Client: The target is a rhodanese domain-containing protein from Kiritimatiellota: MTARSTINTGVAVATLALCAQFLYAAEDCSSGVCSLSSAPKASKAHNLNTFEMKAIVDSGKAVILDARSGEYDDGYRIPGAKSLNSESTPEEIAAIIPSKESPVVTYCGNLKCPASAELAKHLKALGYTNVKEYPEGIAGWREAGGDVDKVK

The starting minibinder is: QVSLTMVLFFLREVARRKGFKLVYEDGEYKIYNPENGELVLAYNKDTGLIRFFKDGEVLQAPADDLIEIYIKFVEELSDEAEEFMKFVLSLI

A model of the two together, with the target as the first chain:
């Protein structure tokens, strides 16, 4: 059989669709057979890019935390964000984050700001298991054209 | 349905990860490898299709299908989001 060009083209299009469905099915798979992602993870896989942050903001499904405090908090937020920082008490945190498994995203001013990582570390030490960072912060968000809310 | 804004955020991230160049030309959003000038991805907003170009082969998929899957992983903060992006990058 040497109808290679037609078969290869048809297979290439079908392969993309099937690969996307395989990835989706692996997410729905409850068994350990879908375990390619169960290998030890690279530590950097925890950080969000701006596309992912936009998806998070639009969904409203994650708790978004602005870790800025004092003079660095200018009163503008990525939409839906609430204010907590690494000095927040367990009680203050529990009032904002519904459960230890809640999806949480921390951010601060920009790539140079350490407050987001410090808050994320604080949350993990308190037993919150689903915490990621948006390292580009509100500066990167604005630069990409993301909207902000003014809060008081 | 995935908005044009979300598709462009997605294409920008794909280009960034590879160090490739995203441009608008000939009515399409295109990603080029700047080292050899090769077209690696084209998105047509009128058809909604993304085409991937690698090794003389062309793959295509509806942008909605790819990006909605990625968004679902991201909304759960799933580690599979990174694996899905790596799969997309392997197509170019």

Consultant: All structures and effects on binding here are computed predictions, not measurements.

Client: The first round gives the binder asparagine in place of Phe10, arginine in place of Ile67 and glutamine in place of Glu75. What happens?

Consultant: Phe10 and Ile67 rest against target Phe51, while Glu75 touches target Ser59 and forms a salt bridge with Lys61. The variant is far less likely to bind, by the model, and has no reliable placement. Polar groups probably suit Phe51 poorly, but the replacements share the blame.

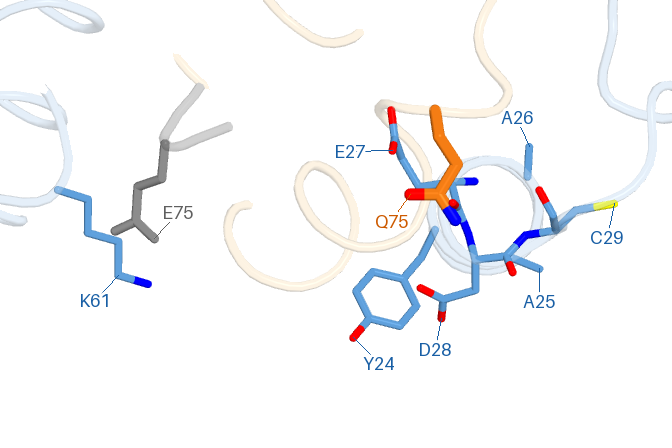
Glutamine in place of Glu75, overlaid on the earlier pose near target Lys61 and Tyr24 to Cys29, with the old side chain gray, the new orange and the target blue. These views use one predicted model apiece and draw its polar contacts as dashes; the discussion ignores those that don't recur across predictions.

Client: And glutamine in place of Glu75 alone?

Consultant: This removes the charge facing target Lys61, and predicted binding is much weaker. The binder shifts, with Gln75 touching target Ser59 and hydrogen bonding to the Ala55 backbone. In this design, that apparently cannot make up for the salt bridge.

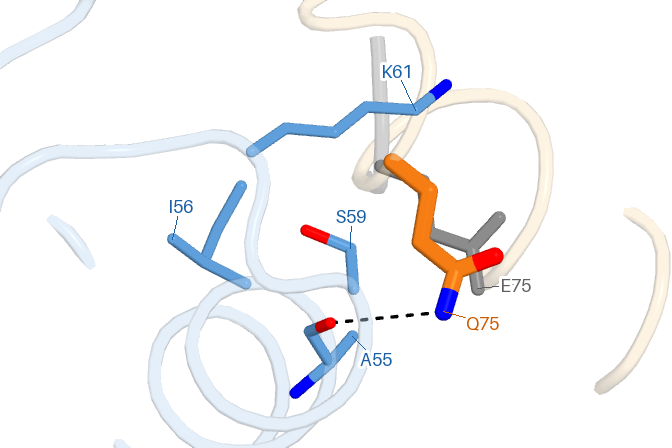
Glutamine in place of Glu75, with target Ala55, Ser59 and Lys61.

Client: What about glutamate in place of Leu59, alanine in place of Phe73 and asparagine in place of Glu76?

Consultant: Of these, only Glu76 even grazes the target, at Asn130. The model makes binding less likely. The pose moves, Glu59 brushes target Ala14, Ala73 has no lasting partner and Asn76 still grazes Asn130. These contacts don't explain the decline.

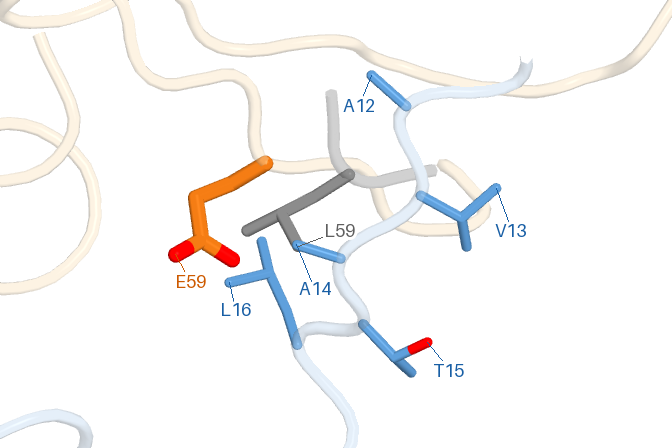
Glutamate in place of Leu59, near target Ala12 to Leu16.

Client: Isoleucine in place of Glu75?

Consultant: A branched hydrocarbon replaces the partner of target Lys61, and the design is predicted to bind far more weakly. Ile75 touches target Ala55, Ser59 and Lys61 but cannot pair with a charge. The binder also repositions, gaining contacts elsewhere while its Met6 and Phe9 lose some, which may add to the cost.

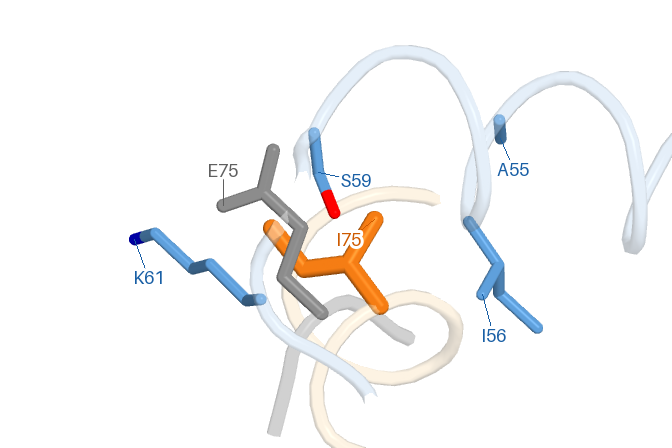
Isoleucine in place of Glu75, with target Ala55, Ser59 and Lys61.

Client: How does tyrosine in place of Glu13 fare?

Consultant: Glu13, in the binder's first helix, hydrogen bonds to target Asn49. With tyrosine, binding becomes far less likely, by the model, and no dependable pose emerges. The bulky ring may be unable to reproduce that bond.

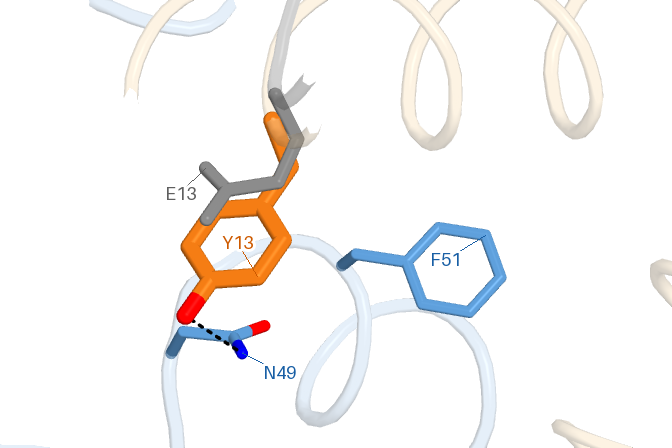
Tyrosine in place of Glu13, with target Asn49 and Phe51.

Client: Suppose we put aspartate in place of Glu13, isoleucine in place of Phe84 and tryptophan in place of Phe87.

Consultant: Glu13 bonds to target Asn49, Phe84 has no regular partner, and Phe87 lies against target Cys19. Predicted binding weakens sharply. Asp13 keeps the bond, Ile84 stays unengaged and Trp87 only skims target Leu23. Binder Met6 and Phe9 lose contacts as the pose changes, a plausible cause that cannot be assigned to one replacement.

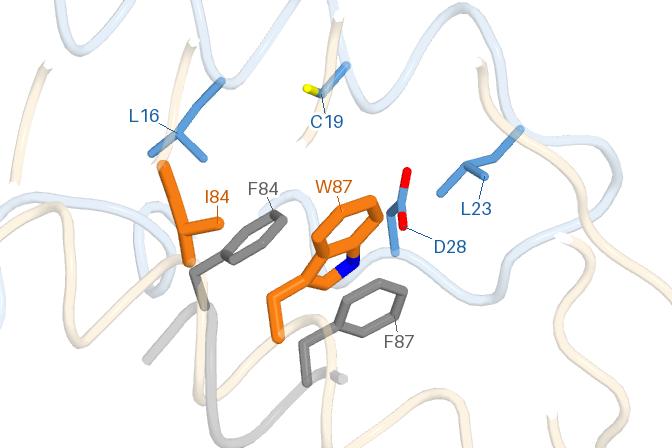
Tryptophan in place of Phe87 and isoleucine in place of Phe84, near target Cys19 and Leu23.

Client: Methionine in place of Ile67?

Consultant: Ile67 meets target Phe51 from the second helix. This variant is predicted to bind more weakly. Met67 still reaches the ring, but the binder moves and its Glu13 loses the bond to target Asn49. Isoleucine's stiffer, branched shape may position the helices better.

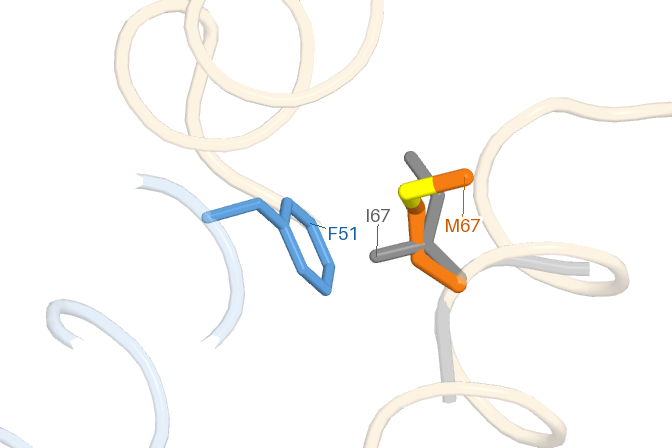
Methionine in place of Ile67, with target Phe51.

Client: And phenylalanine in place of Met6?

Consultant: Met6 lies across target Phe51, Lys54 and Ala55. By the model, the variant is much less likely to bind. Phe6 keeps those partners and adds Asp58, yet binder Tyr70 loses its bond to target Asn49, and binder Ile71 leaves target Phe51. The rigid ring seems to push the second helix out of position.

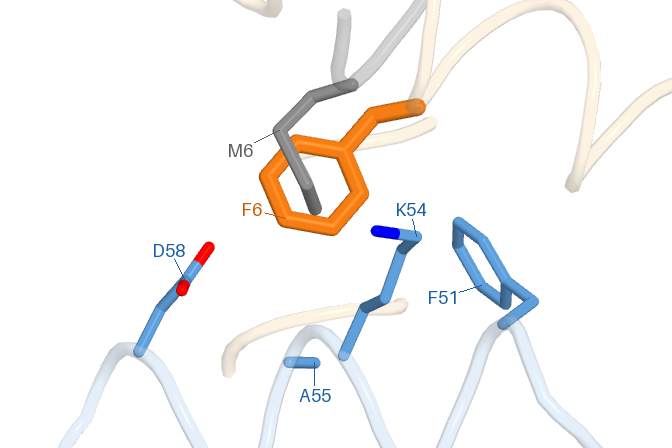
Phenylalanine in place of Met6, with target Phe51, Lys54, Ala55 and Asp58.

Client: What does phenylalanine in place of Glu75 do?

Consultant: It exchanges the salt bridge to target Lys61 for a ring. Predicted binding is weaker, though less drastically than with glutamine or isoleucine. Phe75 settles against target Ala55, Ile56 and Ser59, perhaps partly compensating, while binder Leu77 slips off target Lys132.

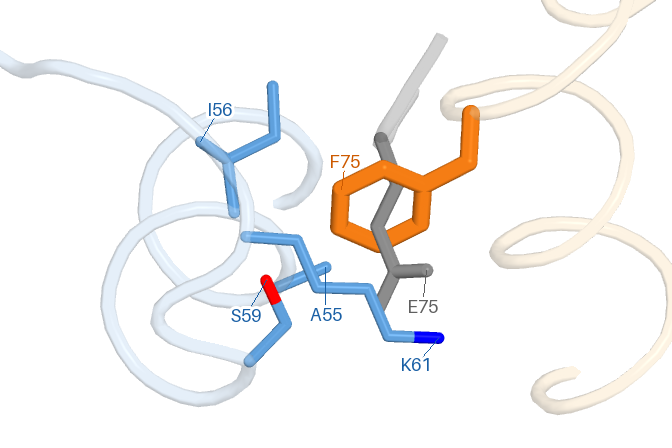
Phenylalanine in place of Glu75, with target Ala55, Ile56, Ser59 and Lys61.

Client: Valine in place of Phe10?

Consultant: Phe10 contacts target Phe51, one aromatic against another. The replacement leaves the design far less likely to bind, by the model, with no trustworthy pose. Valine is nonpolar too, so size or aromatic character probably matters here.

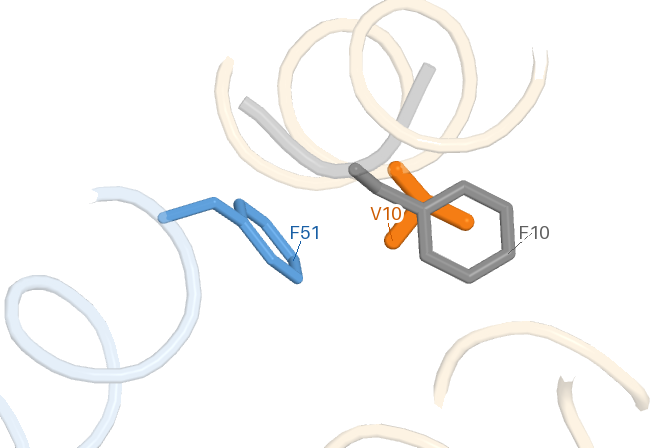
Valine in place of Phe10, with target Phe51.

Client: Tryptophan in place of Leu77?

Consultant: Leu77, in the loop after the second helix, touches target Ile56, Pro103, Val105, Asn130 and Lys132. The variant is predicted to bind far more tightly and replaces the starting design as the current lead. With the pose adjusted, Trp77 keeps those partners and adds Ala62 and Val104. Its broad ring probably fills a largely nonpolar pocket that leucine only partly occupies.

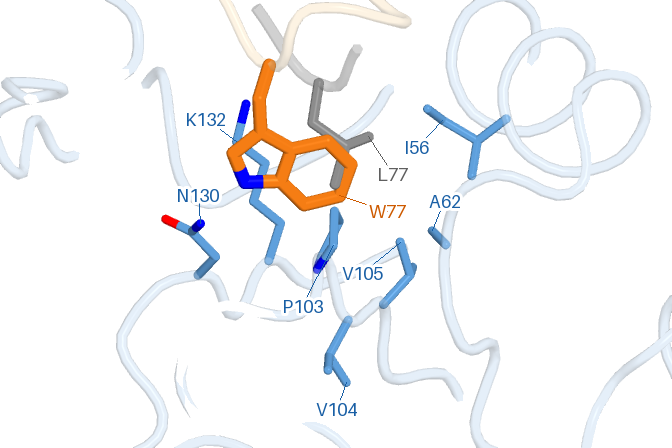
Tryptophan in place of Leu77, with target Ile56, Ala62, Pro103 to Val105, Asn130 and Lys132.

Client: Keeping Trp77, what about aspartate in place of Glu76?

Consultant: Glu76 has no persistent target contact in the current lead. Predicted binding is about the same, so Glu76 stays. The pose shifts, but Asp76 finds no partner either, and shortening an unengaged acid presumably costs little.

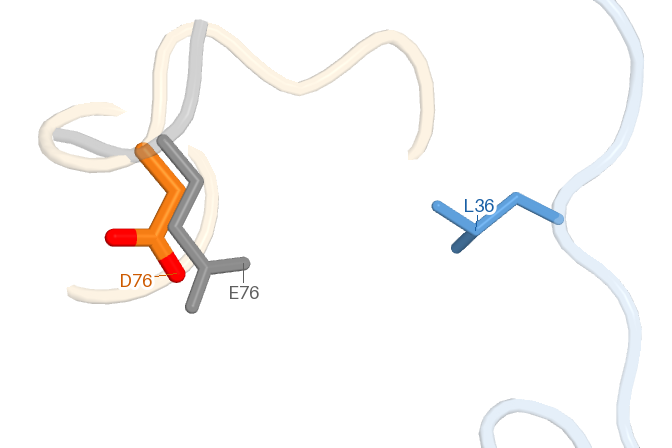
Aspartate in place of Glu76, with target Leu36.

Client: Glutamine in place of Phe9?

Consultant: Phe9 covers target Thr50, Phe51, Lys54 and Ala144. Binding is far less likely with glutamine, by the model. Gln9 touches Phe51 and hydrogen bonds to the Ala144 backbone, but gives up Thr50 and Lys54. Nonpolar coverage appears to be worth more than that bond.

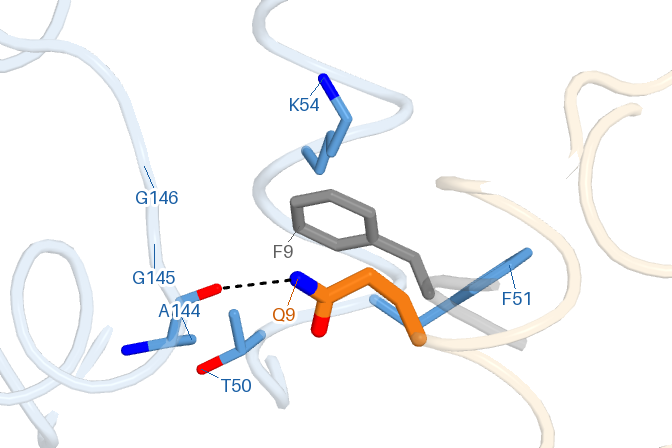
Glutamine in place of Phe9, with target Thr50, Phe51, Lys54 and Ala144.

Client: Tryptophan in place of Phe84?

Consultant: In the current lead, Phe84 leans on target Phe22 from the third helix. The variant is about as likely to bind, by the model, and is not kept. Trp84 meets target Cys19 instead, apparently trading one contact for a comparable one.

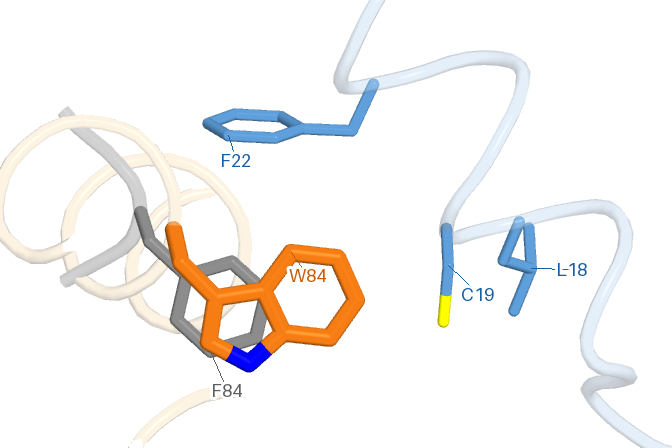
Tryptophan in place of Phe84, with target Leu18, Cys19 and Phe22.

Client: And asparagine in place of Glu75?

Consultant: Glu75 still touches target Ser59 and pairs with Lys61. Predicted binding hardly changes, and Glu75 is retained. Asn75 hydrogen bonds to Ser59 and rests against Lys61, so the charge is not indispensable. The new bond may compensate, or binder Trp77, absent from the earlier comparisons, may make this position more forgiving.

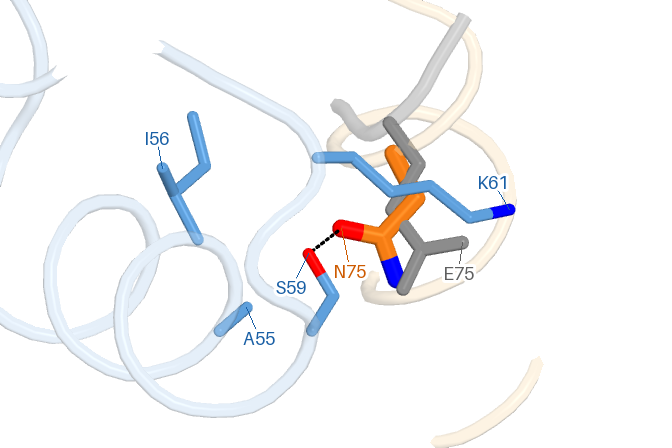
Asparagine in place of Glu75, with target Ser59 and Lys61.

Client: Asparagine in place of Leu59?

Consultant: Leu59, on a binder strand, just brushes target Ala14. The design is predicted to bind about as tightly, and the current lead stands. Asn59 merely grazes target Val11, suggesting that this position contributes little.

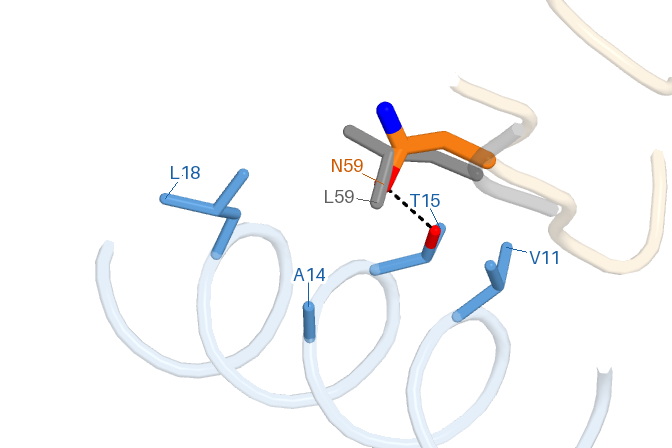
Asparagine in place of Leu59, near target Val11 and Ala14.

Client: What about leucine in place of Phe9, glutamate in place of Asp79 and tyrosine in place of Phe87?

Consultant: Phe9 covers target Thr50, Phe51, Lys54 and Ala144, Asp79 skims target Ala45, and Phe87 contacts target Leu18 and Phe22. The combination is predicted to bind more tightly and becomes the current lead. Leu9 holds Thr50, Phe51 and Lys54, Glu79 grazes Ala39, and Tyr87 meets Cys19 and Phe22. Binder Thr5 also reaches target Lys54. The first helix may sit better, but no replacement can be credited alone.

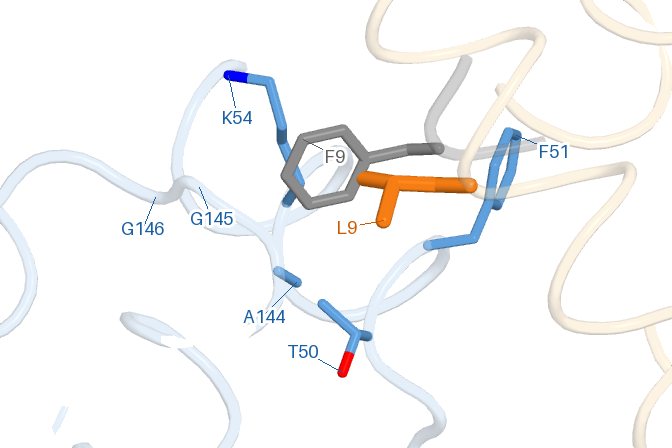
Leucine in place of Phe9, with target Thr50, Phe51, Lys54 and Ala144.

Client: And phenylalanine in place of Tyr87?

Consultant: Tyr87 lies against target Cys19 and Phe22. Predicted binding is essentially unchanged, so tyrosine stays. Phe87 moves to target Leu16. The hydroxyl seems dispensable, which points to Leu9, Glu79 or both as the source of the previous gain.

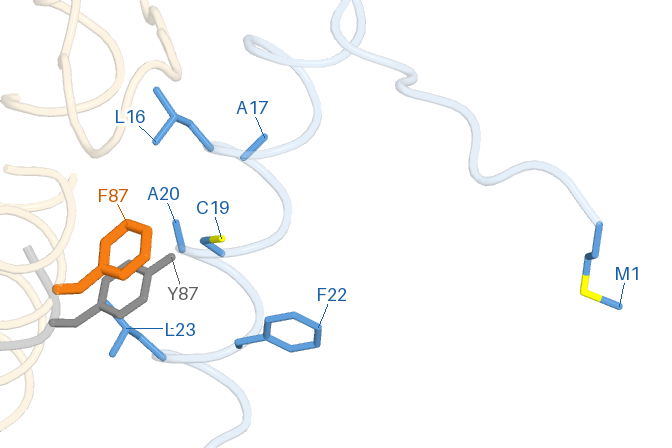
Phenylalanine in place of Tyr87, with target Leu16, Cys19 and Phe22.

Client: Which design is best overall?

Consultant: The one with Leu9, Trp77, Glu79 and Tyr87, which has a confidently modelled interface and is predicted to bind far more tightly than the start: QVSLTMVLLFLREVARRKGFKLVYEDGEYKIYNPENGELVLAYNKDTGLIRFFKDGEVLQAPADDLIEIYIKFVEEWSEEAEEFMKYVLSLI

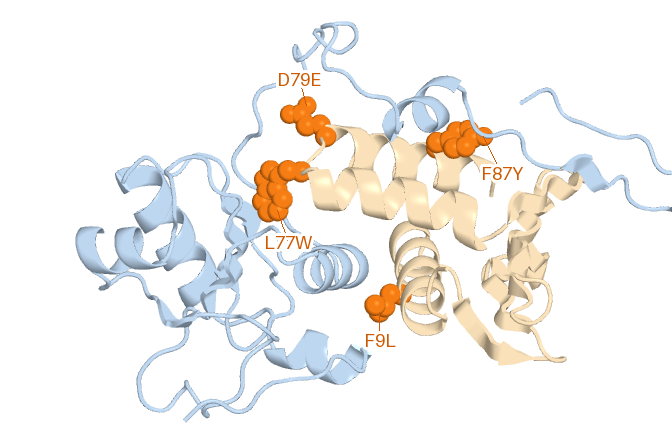
The final complex, with the target pale blue, the binder pale orange and the changed side chains as orange spheres.

Client: So what does this target want from a binder?

Consultant: The predictions favor a nonpolar cluster around target Phe51: flexible methionine at binder position 6, leucine or phenylalanine at 9, phenylalanine at 10, and isoleucine at 67 and 71. Beside it, binder Glu13 and Tyr70 hydrogen bond to target Asn49. The clearest single gain is tryptophan at 77, in the pocket lined by target Ile56, Pro103 and Val105. Facing target Ser59 and Lys61, position 75 suits glutamate or, with Trp77 present, asparagine. Positions 59, 76, 84 and 87 tolerate some variation.

The predictions disfavor polar side chains against target Phe51, rings at binder positions 6 or 13, a smaller residue at 10, methionine at 67, and glutamine or nonpolar residues at 75. Extra contacts appear to help only when the existing ones around target Phe51 and Asn49 survive.